# Tuning a helical minibinder against an acylphosphatase

The target is acylphosphatase from Chlorobaculum tepidum: MTEKRVHIIVSGLVQGVGFRMFVLREASARSLSGWTRNLPDGTVEVEAQGDSGRVDELIRQIRIGPSRSSVTSIKVKEIEVDTSCREFRILT

The starting design is a 75-residue minibinder: SMIRRNFEVYYEIARKMAESPKATPEMRRKARVYRDLIKIHLDHAESMSEAELDFMFRQIDAAIDLYEEFKRAHQ

The site centres on a target helix bearing R20, M21, L24, R25 and S28. On one side lie the target's G16–G18 loop and R68, and on the other its C-terminal stretch, E87–T92. The binder meets this surface with helices 1 and 3.

Every structure and outcome here is a prediction, with no measured affinity behind it. Mutations are always in the binder, and each trial is compared with the running best.

## M56→H, F57→Y, R58→Y and I64→V

What happens when these four helix 3 residues change together? F57 rests on target M21, F22 and R25, R58 on target V17 and R68, and I64 on target R20 and I90. M56 has no lasting contact.

Predicted binding is greatly reduced. Y58 adds target G16, but Y57 loses target F22 and V64 loses target I90. Thinner packing may contribute, though no single mutation can be blamed.

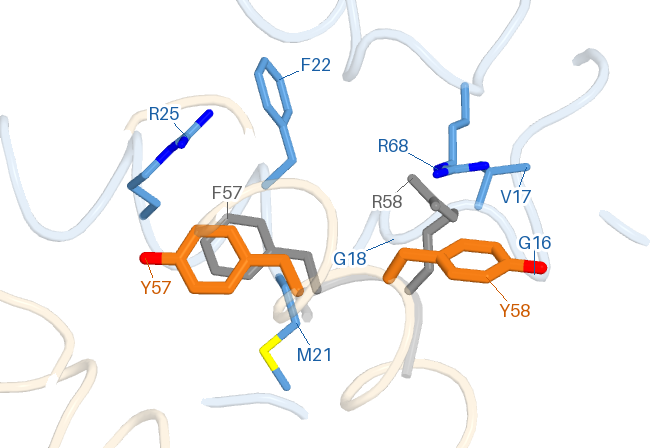
R58→Y and F57→Y near target V17, M21, R25 and R68, with old side chains gray, new ones orange and target residues blue. Only one of the repeated predictions is pictured each time, with dashes for its possible hydrogen bonds; a bond that most other predictions lack is treated as absent in the text.

## R58→Y and H74→N

How does the same tyrosine fare alongside H74→N? Binder R58 sits near the like charge of target R68, while H74 is off the interface.

The pair comes out behind in the prediction. Y58 keeps target V17 and R68, but binder D54 loses its hydrogen bond to target S67 and some packing slips elsewhere, perhaps outweighing any relief from repulsion.

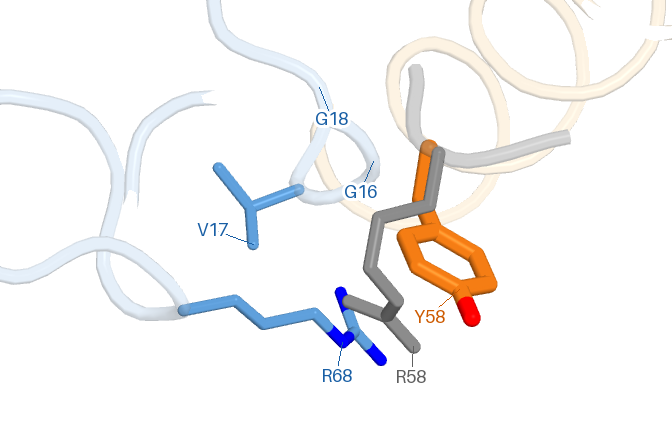
R58→Y beside target V17 and R68.

## Y10→I, F57→Y, R58→Y and I64→V

What if the mutations at 57, 58 and 64 come with a smaller residue in helix 1, where Y10 lies against target M21 and I90?

The modelled interface improves, and all four are carried forward. I10 only grazes target M21 and the binder shifts, bringing its M2 onto target F88 and its I3 onto target L24 and S28. Removing the ring may let the helices settle differently, although this set also differs from the first trial by lacking M56→H.

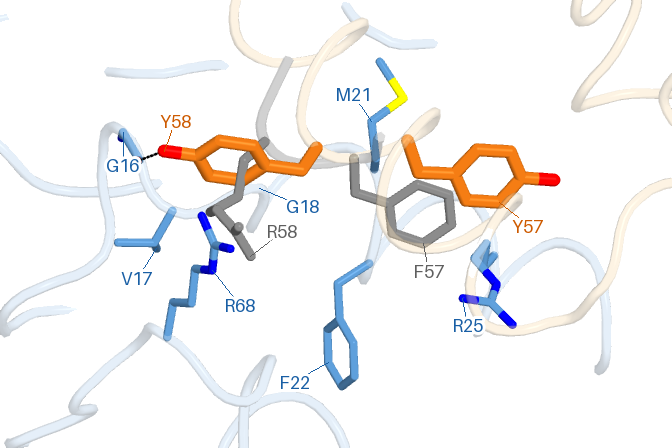
R58→Y and F57→Y among target V17, M21, R25 and R68.

## R5→K

Does it matter which positive residue faces target E87, the salt-bridge partner of R5 in helix 1?

Predicted binding is essentially unchanged, and R5 stays. K5 hardly reaches target E87, suggesting that this bridge counts for little or that a regained one, from binder E50 to target R25, compensates.

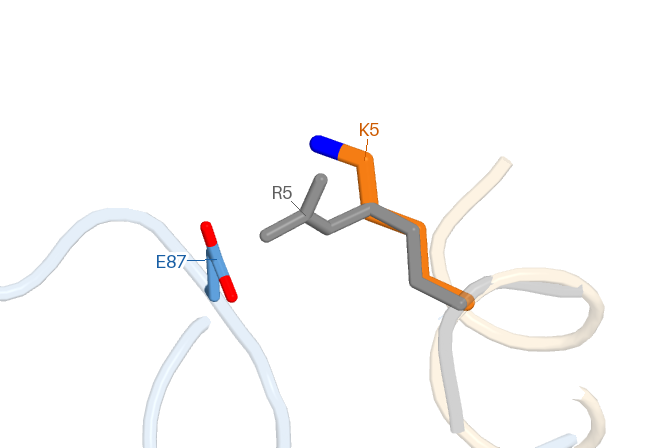
R5→K opposite target E87.

## N6→F, D54→W, Y57→V and K71→Y

What do three new aromatics and a valine do? N6 hydrogen-bonds to the backbone of target F88 and I90, and K71 to that of target T92. D54 pairs with target R25, and Y57 covers target M21 and R25.

The modelled interface deteriorates sharply, leaving no reliable placement for the binder. Lost polar anchors are a plausible cause, but the four effects cannot be separated.

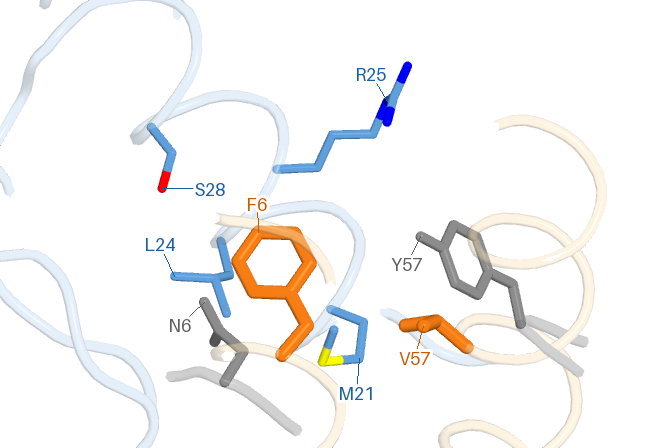
N6→F and Y57→V near target M21, L24 and R25, with the old binder laid onto the new pose.

## I3→M, D61→M, V64→E and D65→Y

How does the design respond to rearranged charges around target R20? Binder D61 and D65 form salt bridges with it and V64 leans on it, while I3 touches target L24 and S28.

This variant falls far behind in the prediction, and its pose is uncertain. Two carboxylates aimed at target R20 are gone, and a glutamate in a formerly hydrophobic spot probably cannot replace them.

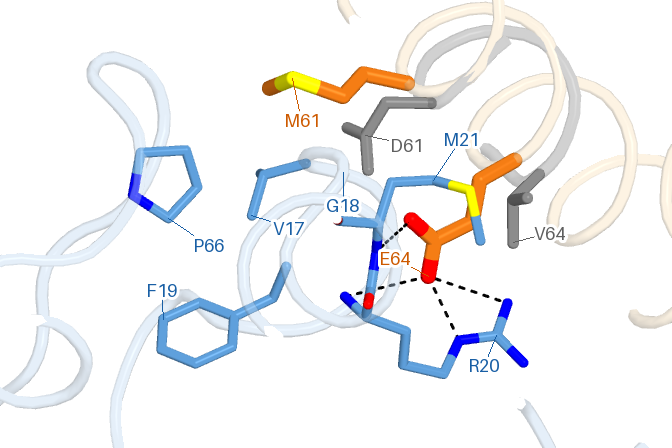
D61→M and V64→E near target G18, R20 and M21, with the old binder overlaid on the new pose.

## Y58→D

Y58 lies across target V17 and R68. What does an acid do beside that arginine?

The mutation is predicted to impair binding. D58 does form a salt bridge with target R68, but gives up target V17. In this pose, the ring's broad packing seems worth more than a charge pair.

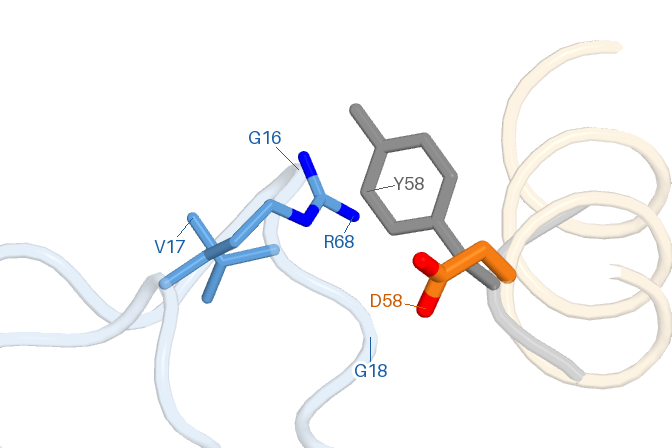
Y58→D next to target V17 and R68.

## N6→M

What if only N6 changes? Besides bonding to the backbone of target F88 and I90, it touches target L24 and R89.

Predicted binding drops steeply. M6 finds target M21 and L24, but both hydrogen bonds vanish, and binder M2 and I3 lose contacts. The asparagine amide, which can both donate and accept hydrogen bonds, probably pins helix 1 to the target strand.

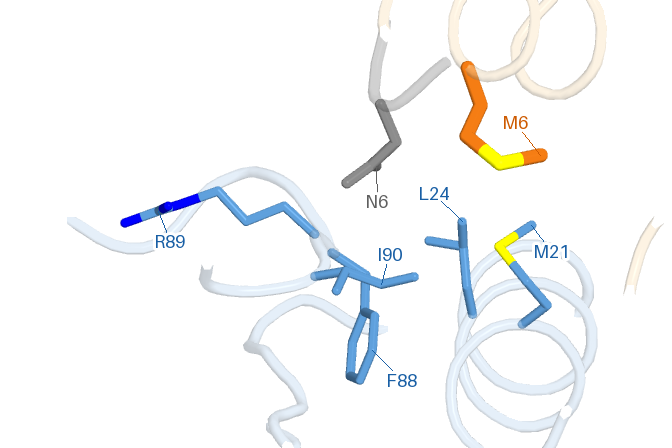
N6→M among target M21, L24, F88 and I90.

## M56→H and H74→N

Neither of these helix 3 residues has a steady partner on the target. Does changing them matter?

Predicted binding is improved, making this the running best. Neither new residue engages the target, so the contacts do not explain the gain. Both appeared earlier in losing sets, a reminder that a group's result is no verdict on each member.

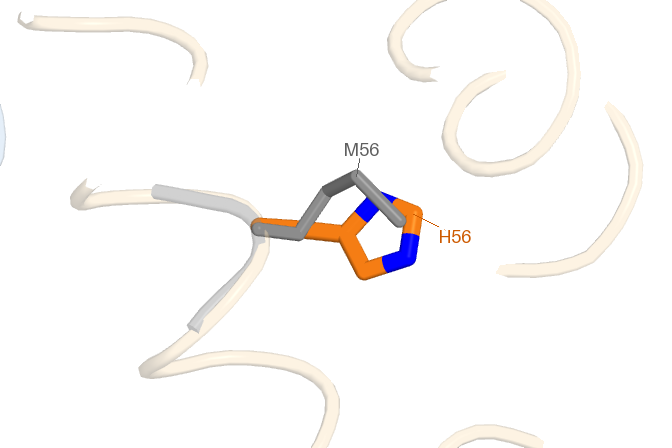
M56→H, with no target residue close enough to draw.

## M2→E, I3→V, Y57→G and I60→L

What follows from altering four packing residues? M2 touches target S28, S31 and F88, and I3 target L24 and S28. Y57 meets target R25, and I60 target M21.

The modelled interface deteriorates. V3 still packs, and E2 bonds to the backbone of target F88 but approaches the like charge of target E87. G57 and L60 scarcely reach the target. Repulsion and lost packing could both contribute.

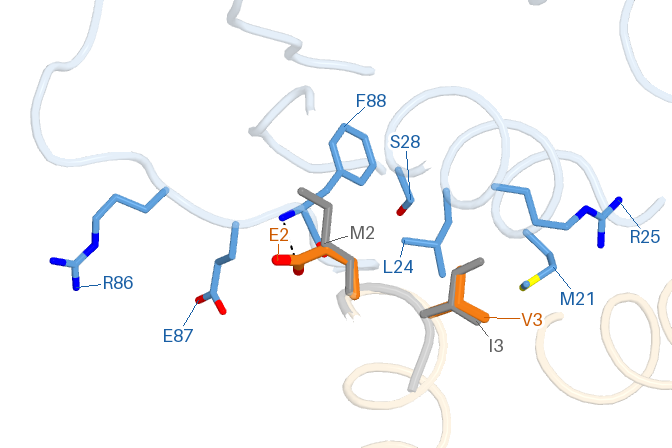
M2→E and I3→V near target L24, S28, E87 and F88.

## M2→E, V9→E, K16→E and L37→M

How does M2→E fare in different company? M2 sits against target S28, S31 and F88, V9 just brushes target T92, and K16 and L37 lie outside the interface.

The combination comes out behind in the prediction. E2 hydrogen-bonds to target S28 and F88, and E9 pairs with target R89, yet binder N6 and Y58 each lose packing. The new polar bonds may not repay the cost of stripping water from charged groups.

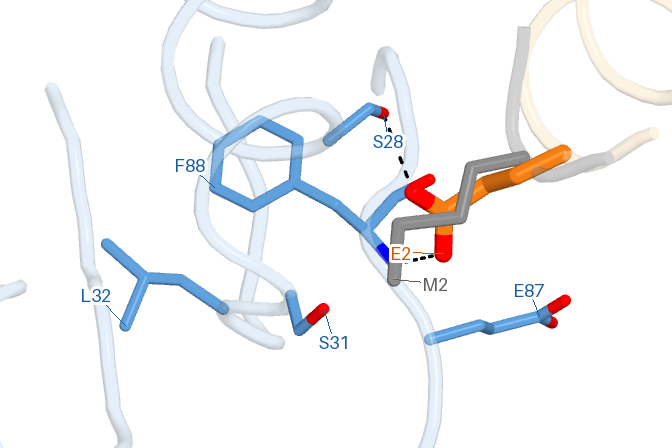
M2→E beside target S28, E87 and F88.

## R5→K and Y58→N

R5 pairs with target E87, and Y58 covers target V17 and R68. What do lysine and asparagine make of these spots?

Predicted binding is reduced. K5 keeps the salt bridge, whereas N58 only skims target G18 and R68. Since R5→K alone made little difference earlier, the missing ring is the likelier cause.

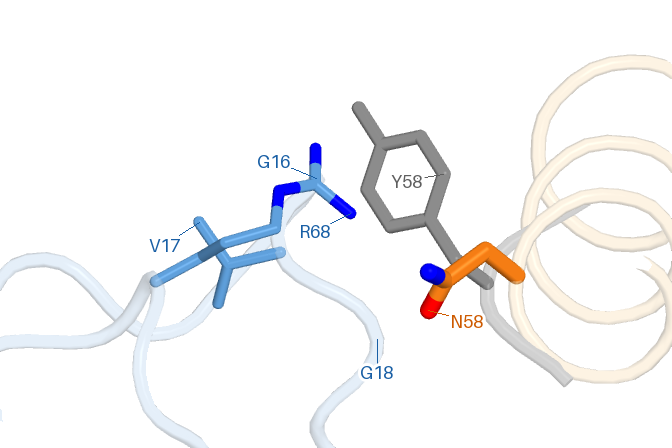
Y58→N near target V17, G18 and R68.

## M2→V and E68→H

What about shortening M2, which reaches target S28, S31 and F88, while replacing E68, a salt-bridge partner of target R20?

Together they are predicted to impair binding. V2 touches target S28 and E87, and H68 rests on target T92. Losing either the reach to target F88 or the bridge could account for this.

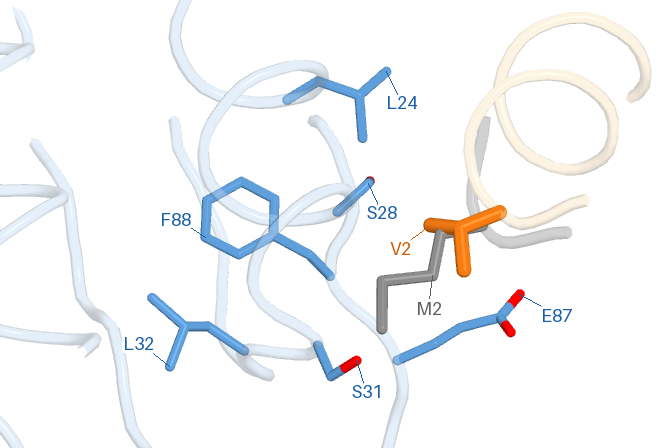
M2→V among target S28, E87 and F88.

## M17→L

Does a conservative swap register at M17, a helix 1 residue with no lasting target contact?

The variant comes out slightly behind in the prediction. L17 also stays off the target. Binder V64 loses target I90 and binder R5 nears the like charge of target R89, so any effect is probably indirect.

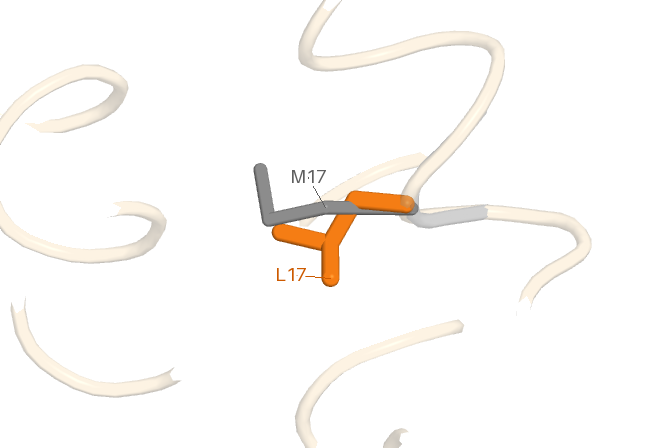
M17→L, with no target residue near enough to show.

## F7→I

F7, in helix 1, presses on target M21. How does a branched side chain compare with the ring?

The modelled interface improves, and I7 joins the running best. It keeps the contact with target M21, while binder I3 gains target R25 and binder M2 loses target S31. The smaller side chain may simply fit more comfortably.

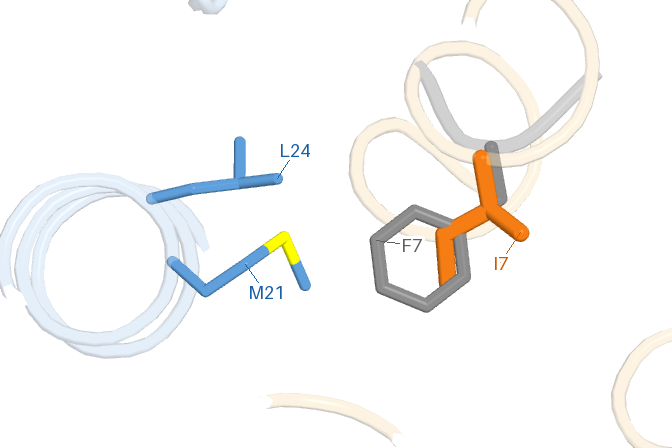
F7→I beside target M21 and L24.

## R5→K with I7 in place

R5 still pairs with target E87. Does lysine behave differently in this background?

Predicted binding is about the same, so R5 is kept. K5 holds the salt bridge, suggesting that either positive residue serves.

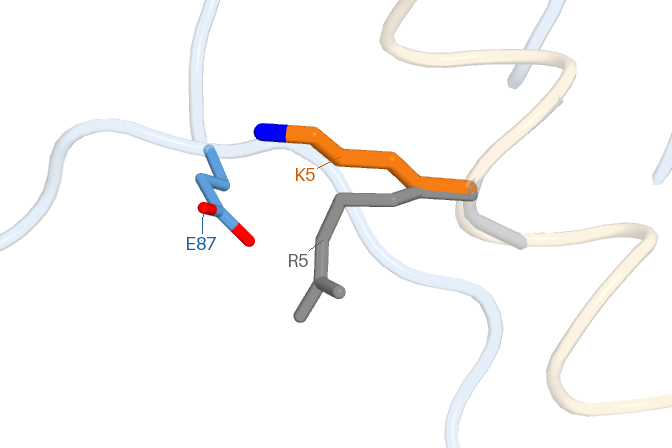
R5→K facing target E87.

## What this target wants

The best design overall carries F7→I, Y10→I, M56→H, F57→Y, R58→Y, I64→V and H74→N, and is far ahead of the start in the prediction.

Its sequence is: SMIRRNIEVIYEIARKMAESPKATPEMRRKARVYRDLIKIHLDHAESMSEAELDFHYYQIDAAVDLYEEFKRANQ

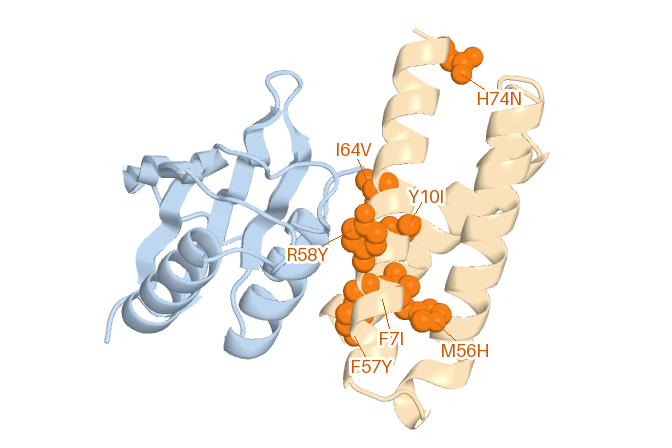
The final complex, with the target pale blue, the binder pale orange and side chains that differ from the start as orange spheres.

The predictions favor two polar anchors. One is binder N6, bonded to the backbone of target F88 and I90. The other is the binder's acidic trio of D61, D65 and E68 around target R20, though its support comes only from combined mutations.

Around these, they favor well-fitted packing: isoleucines at binder positions 7 and 60 on target M21, tyrosine at 57 across target M21 and R25, and methionine at 2 reaching target F88. Of these, only position 7 is tested alone. In the shifted pose with binder I10, tyrosine at 58 is preferred over small polar residues for covering target V17 and R68. Binder position 5 accepts arginine or lysine.

The predictions argue against hydrophobic replacements for binder N6, against stripping acids from around target R20, and against trading broad packing for an extra salt bridge or hydrogen bond.